# Shaping a nanobody against a dirigent protein

Our target is a dirigent protein from Chenggangzhangella methanolivorans, possibly just one domain of it. Its site combines strands rich in aromatic residues with loops that offer backbone groups, hydrophobic side chains and an arginine.

The target sequence: MMGAVVNVDGSLDRGTAGASSFLIGGITGNYEIGFDRDVSHCYYSVSISNGPGYFAFTQERFGNPNAVFVGTHRMSGTSTVATNVKFRLIVFCPAS

The starting nanobody: QVKLQESGGGLVQPGGSLRLSCASSVPISSFDVMGWYRQAPGKQRELVAGISKEGKIQYADSVKGRFTISRDDAKNTVFLQMNSLTTEDTAVYYCNAGKLSGFLLLDYWGQGTQVTVSS

The predicted pose of the binder on its target:
């Protein structure tokens, strides 16, 4: 099992060995979290520290199978707006 | 139909310089972020440099002060000037462009250009 806690600025607060993190291009709410193995077929779970009206979601990081994409947003009326949020990511990879 | 084409890679001695170019088949102003990643054999693909649509620039710590990313919207091209190269910079360098579509980051990647630094 792998994991990371990622600060609002994209820096790594803490993580399992080999974990890395950053804001993609410095763009608000768009993070890449890297690990030291292929995680493209693993299960992802993300949670945030903020209260209601904020949320995060995950995707495979296209073109980089060792990484997970995390998007962080807030509600703004009937739509959402990207916003930086501290989050926790867990990655579970089935046994080989 | 977005197409990114890298050029400028090659063989260079330590301490040397190379300039990579990434030409886009569409206006680069249509992307929210463009940048360069690299992948050495047996290693994960890693960020080298990024530049946002608004001109915000990001570098990996390992290349700060040696590499410079820039863009020329009129030429639909993003550049990476690579100075003071070391053998640790040997990798395939990939151009990346990202476009936000709602909550999705749509990514486009070039085929890569080889940079080899050896004495």
């Amino acid at each position: 099992m792998m994991g990371a806690v990622v600060n609002v600025d994209g820096s790594l607060d803490r993580g399992t060995a080999g974990a890395s993190s950053f804001l993609i291009g410095g763009i608000t709410g768009n993070y890449e979290i890297g690990f030291d193995r292929d995680v493209s077929h693993c299960y992802y779970s993300v949670s945030i520290s903020n209260g209601p009206g904020y949320f995060a979601f995950t995707q495979e990081r296209f073109g980089n199978p060792n990484a997970v994409f995390v998007g962080t947003h807030r509600m703004s009326g009937t739509s959402t707006v990207a916003t930086n949020v501290k989050f926790r990511l867990i990655v579970f990879c089935p046994a080989s | 139909q977005v197409k990114l084409q890298e050029s400028g890679g090659g063989l260079v001695q330590p301490g040397g310089s190379l300039r990579l170019s990434c030409a886009s088949s569409v206006p680069i102003s249509s992307f929210d972020v463009m940048g360069w990643y690299r992948q050495a054999p047996g290693k994960q693909r890693e960020l080298v440099a990024g530049i946002s649509k608004e001109g915000k620039i990001q570098y990996a710590d390992s290349v700060k002060g040696r590499f410079t990313i820039s863009r020329d919207d009129a030429k639909n091209t993003v550049f990476l000037q690579m100075n003071s190269l070391t053998t640790e910079d040997t990798a395939v360098y990939y151009c990346n462009a990202g476009k936000l579509s709602g909550f999705l980051l749509l990514d486009y990647w070039g085929q890569g250009t080889q940079v080899t630094v050896s004495s």

Every structure and binding outcome here comes from a prediction model, and nothing is measured. Numbering runs sequentially along each chain, without an antibody scheme. Substitutions are always in the binder, and each trial builds on and is compared with the running best.

## Trial 1

We begin in CDR2 with p.Gln58Trp. The glutamine hydrogen-bonds to the backbone of target Leu23 and Gly25.

The modelled interface deteriorates, and the binder has no reliable placement. An indole probably cannot reproduce the amide's bonds, so we keep the starting design.

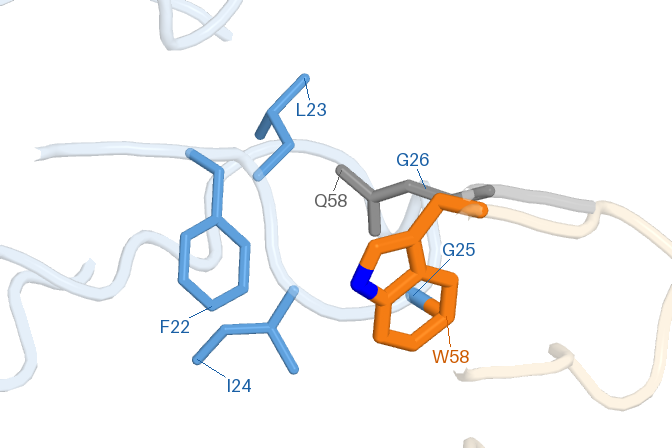
Substitution p.Gln58Trp near target Leu23 and Gly25, with the old side chain gray, the new one orange and target residues blue. The close-ups each come from a single predicted structure, whose polar contacts are dashed; a bond that most other predictions lack is treated as absent in the text.

## Trial 2

Next comes p.Leu105Tyr in CDR3, where leucine rests against target Ile24 and Phe69.

The substitution is predicted to be neutral and is not kept. The docking is uncertain, however, so we cannot say that the ring fits.

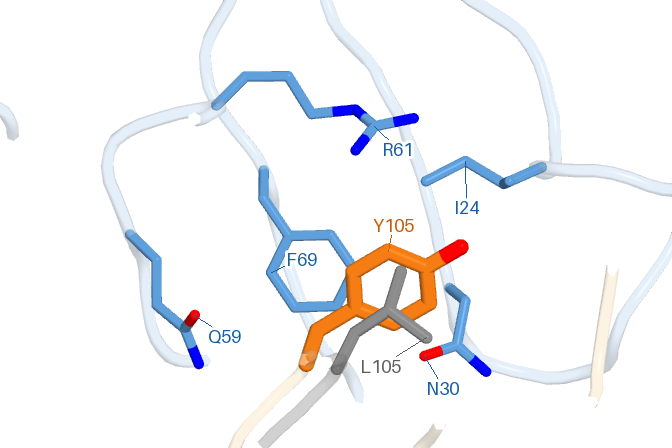
Substitution p.Leu105Tyr near target Ile24 and Phe69.

## Trial 3

In CDR1, p.Val33Pro replaces a valine lying against target Gly25 and Ile27.

This is computed to be unfavorable, leaving the pose in doubt. Proline removes a backbone NH and restricts the chain, which may disturb the fit against this target loop.

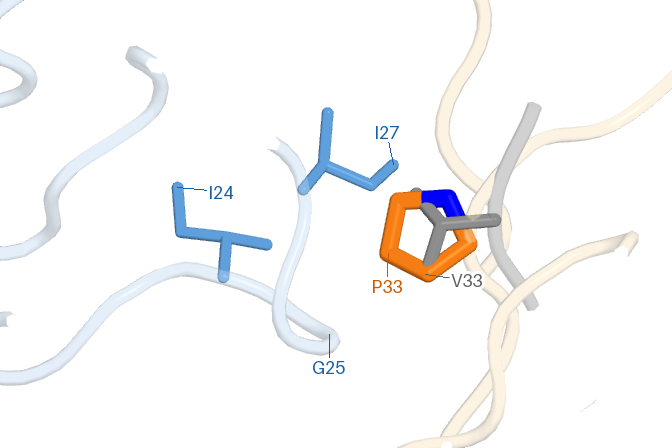
Substitution p.Val33Pro beside target Gly25 and Ile27.

## Trial 4

With p.Ser52Gly, we remove a CDR2 side chain that only grazes target Gly25.

The modelled interface is essentially unchanged, and serine stays. Glycine makes the same faint contact, suggesting that the hydroxyl contributes little.

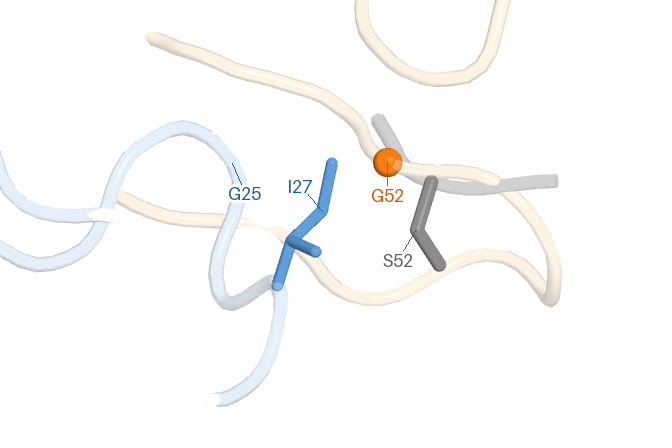
Substitution p.Ser52Gly near target Gly25 and Ile27.

## Trial 5

Now consider p.Gln58Trp/p.Asn96Gln. Gln58 bonds to the target backbone at Leu23 and Gly25, while Asn96 in CDR3 brushes target Arg61.

The pair is expected to reduce affinity, and no dependable pose emerges. Tryptophan alone is already unfavorable, so it may suffice to explain this.

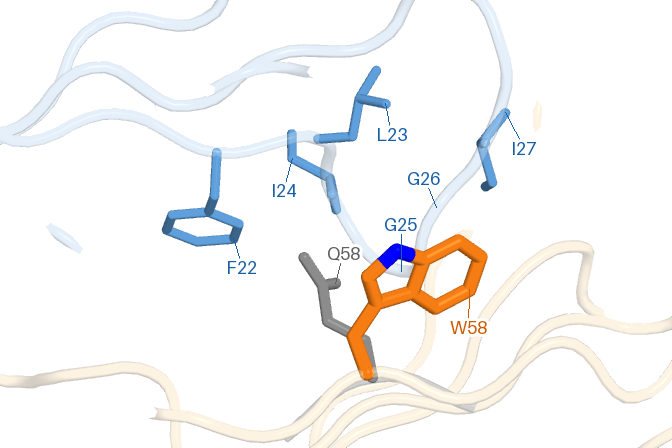
The p.Gln58Trp substitution of this pair, beside target residues Phe22 through Ile27.

## Trial 6

The substitution p.Leu104Asp puts a charge in CDR3, where leucine scarcely reaches target Gln59.

It is predicted to be harmless, but no advance, and is not carried forward. Aspartate hydrogen-bonds to Gln59. Elsewhere, binder Val33 meets target Ile24, and binder Gln44 contacts target Asp36 and bonds to the backbone of target Phe35. Extra contacts need not improve a design, perhaps because polar groups must shed water to make them.

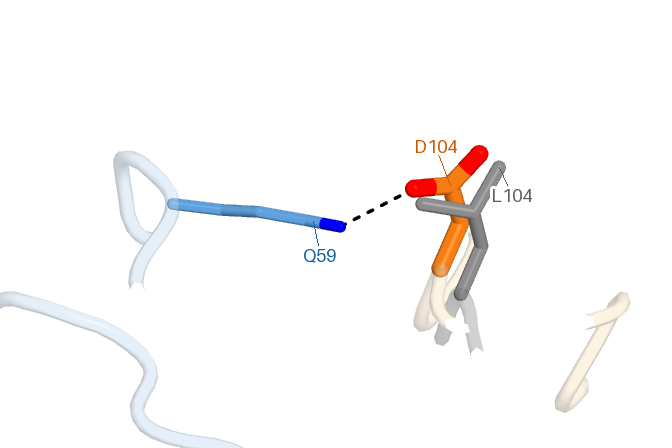
Substitution p.Leu104Asp next to target Gln59.

## Trial 7

Still in CDR3, p.Gly98Val adds a side chain at a position with no lasting target contact.

The modelled interface improves, giving us a new running best. Valine itself only skims target Arg61. But binder Val33 now packs against target Ile24, and binder Leu100 against target Ile27 and Asn30, while binder Trp109 loses its packing on target Phe62. Replacing a flexible glycine may steady CDR3 in a useful shape.

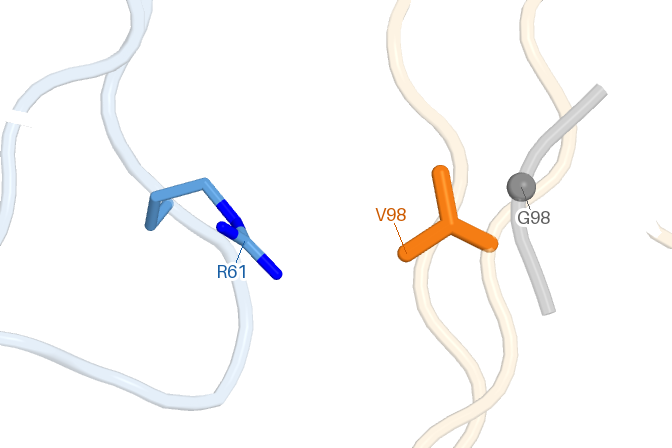
Substitution p.Gly98Val near target Arg61.

## Trial 8

We turn to p.Val33Met/p.Asn96Tyr. Val33 now sits against target Ile24, Gly25 and Ile27, and Asn96 lightly touches target Arg61.

The combination is predicted to be strongly deleterious, with no convincing placement. Both side chains grow, so crowding is plausible, but we cannot tell which is responsible.

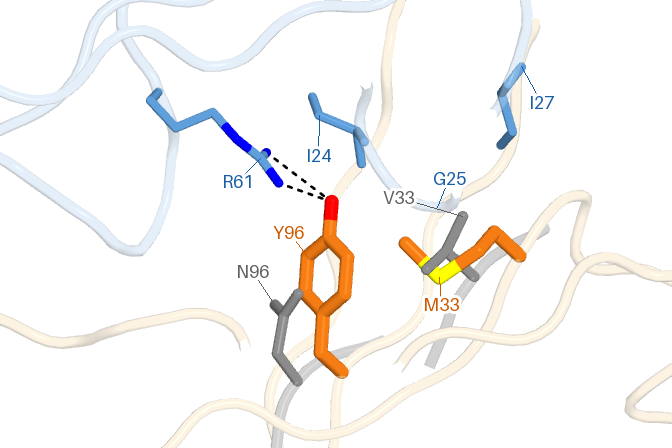
Substitutions p.Val33Met/p.Asn96Tyr with target Ile24, Gly25, Ile27 and Arg61.

## Trial 9

Here, p.Gln58Tyr replaces the glutamine that bonds to the target backbone at Leu23 and Gly25 and also packs against Gly25.

Predicted affinity falls sharply, and the pose becomes unreliable. Tyrosine can hydrogen-bond, but like tryptophan it probably lacks the amide's geometry.

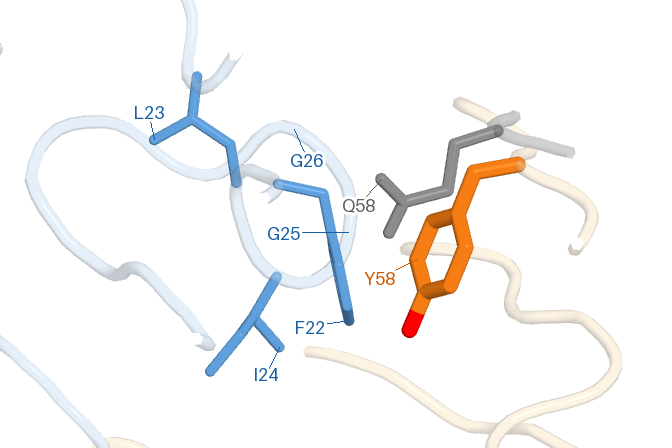
Substitution p.Gln58Tyr beside target Leu23 and Gly25.

## Trial 10

In CDR3, p.Asp107Met changes a residue that forms a salt bridge with target Arg61 and leans on target Phe62.

This is computed to be highly unfavorable, and the model cannot settle on a complex. Methionine offers packing but no charge, so losing the salt bridge is the likely cause.

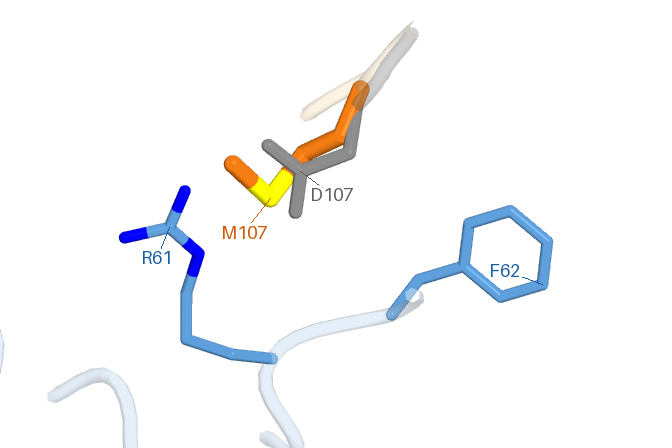
Substitution p.Asp107Met, laid onto the earlier design's pose, with target Arg61 and Phe62.

## Trial 11

Our next substitution, p.Ser101Lys, changes a CDR3 serine that has no persistent contact with the target.

It is expected to enhance affinity and joins Val98 in the running best. Lysine makes no persistent contact either, so the contacts do not explain the gain.

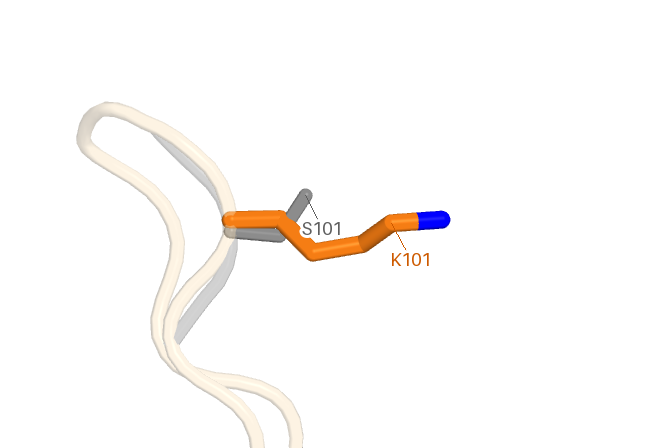
Substitution p.Ser101Lys, with no target residue close enough to draw.

## Trial 12

Take p.Ser52Asp/p.Leu100Tyr. Ser52 just reaches target Gly25, and Leu100 packs against target Ile27 and Asn30.

The modelled interface deteriorates badly, leaving no trustworthy pose. A charge near the glycine loop or a bulky ring near Ile27 could be responsible, and neither is tested alone.

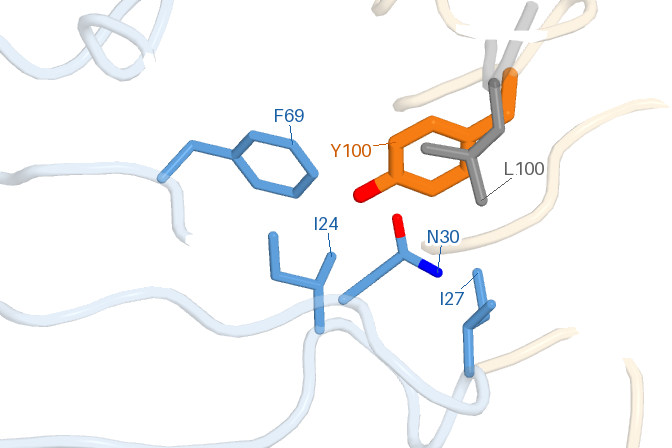
The p.Leu100Tyr substitution of this pair, near target Ile27 and Asn30.

## Trial 13

With p.Phe103Trp, we enlarge a CDR3 ring that lies against target Phe57 and His73.

The predicted effect is neutral, so phenylalanine remains. Tryptophan keeps Phe57 but loses His73, and the backbone of binder Leu105 loses a hydrogen bond to target Gln59. This aromatic patch seems to accept either ring without rewarding extra size.

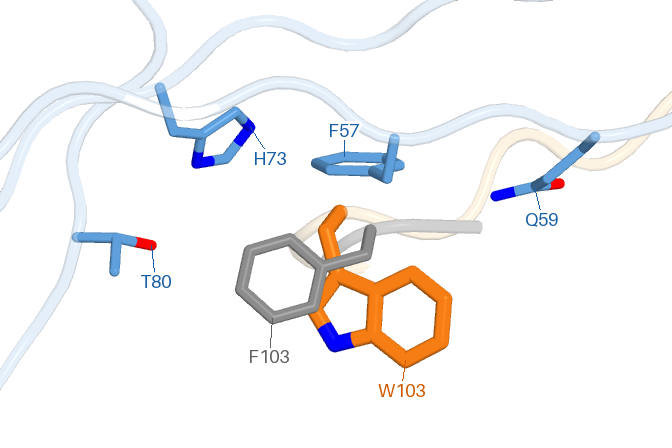
Substitution p.Phe103Trp among target Phe57, Gln59, His73 and Thr80.

## Trial 14

Both parts of p.Ser52Leu/p.Lys56Glu fall in CDR2. Ser52 grazes target Gly25, and Lys56 rests on target Gly26.

Together they are predicted to be very harmful, and the binder's position is unresolved. Leucine may crowd the loop, or the charge reversal may be costly, and this trial cannot separate the two.

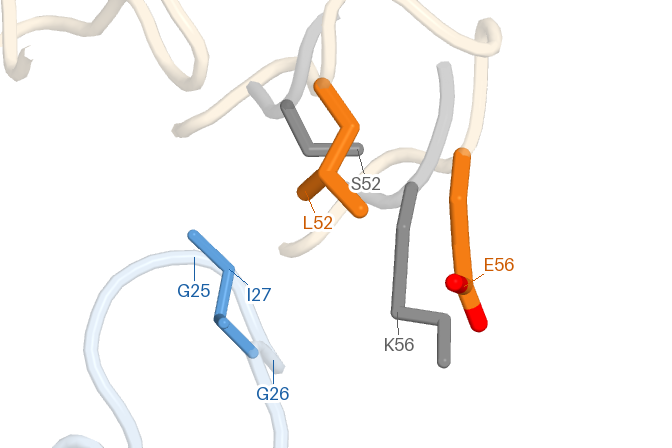
Substitutions p.Ser52Leu/p.Lys56Glu beside target Gly25, Gly26 and Ile27.

## Trial 15

Now we try p.Gln58Thr/p.Leu100Thr. Gln58 holds the target backbone at Leu23 and Gly25, while Leu100 covers target Ile27 and Asn30.

A large loss of affinity is expected, with no credible docking. Threonine may be too short for the bonds at 58, too polar for the packing at 100, or both.

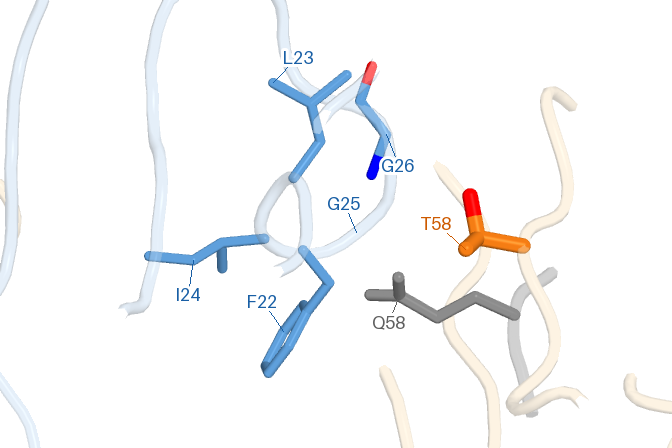
The p.Gln58Thr substitution of this pair, near target Leu23 and Gly25.

## Trial 16

In p.Glu54Asp/p.Leu100Ile, we shorten a CDR2 residue with no stable target contact and reshape the one lying against target Ile27 and Asn30.

The pair is predicted to be beneficial and becomes the running best. Ile100 keeps both contacts, Asp54 remains without any, and binder Gln44 no longer packs on target Asp36. These contacts do not explain the gain, and neither substitution can take sole credit.

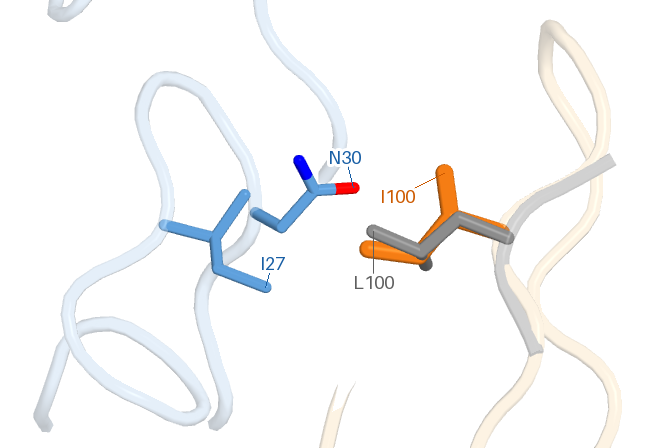
The p.Leu100Ile substitution of this pair, against target Ile27 and Asn30.

## What this target wants

The best design carries p.Glu54Asp/p.Gly98Val/p.Leu100Ile/p.Ser101Lys. It is predicted to be far better than the start, with moderate confidence in its interface.

Its sequence: QVKLQESGGGLVQPGGSLRLSCASSVPISSFDVMGWYRQAPGKQRELVAGISKDGKIQYADSVKGRFTISRDDAKNTVFLQMNSLTTEDTAVYYCNAVKIKGFLLLDYWGQGTQVTVSS

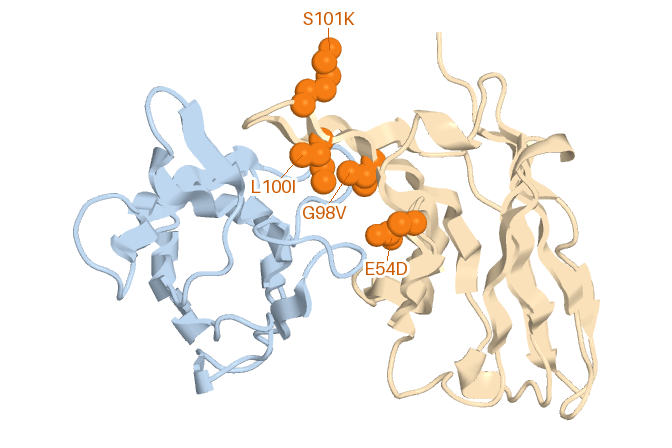
The final complex, with the target pale blue, the binder pale orange and the side chains that differ from the start as orange spheres.

The predictions favor keeping the binder's polar anchors: Gln58, whose amide bonds to the target backbone at Leu23 and Gly25, and Asp107, whose charge pairs with target Arg61. They favor modest aliphatic side chains against the target loop around Ile27, with valine at binder position 33 and isoleucine or leucine at 100. An aromatic ring at 103 suits target Phe57, and Leu105 covers target Phe69. Val98 and Lys101 help in the model despite little or no direct contact.

The binder's framework also takes part, though no trial varies it. Tyr37 bonds to target Glu32 and Arg61, Leu47 packs on target Phe22, and Arg45 and Trp109 bond to the target backbone at Gly63 and Phe62, respectively.

The predictions argue against aromatics at binder position 58, proline at 33 and removing the charge at 107. More tentatively, since the evidence comes from paired substitutions, they discourage larger side chains at 33, 52 and 100, where the binder meets the target's glycine-rich loop.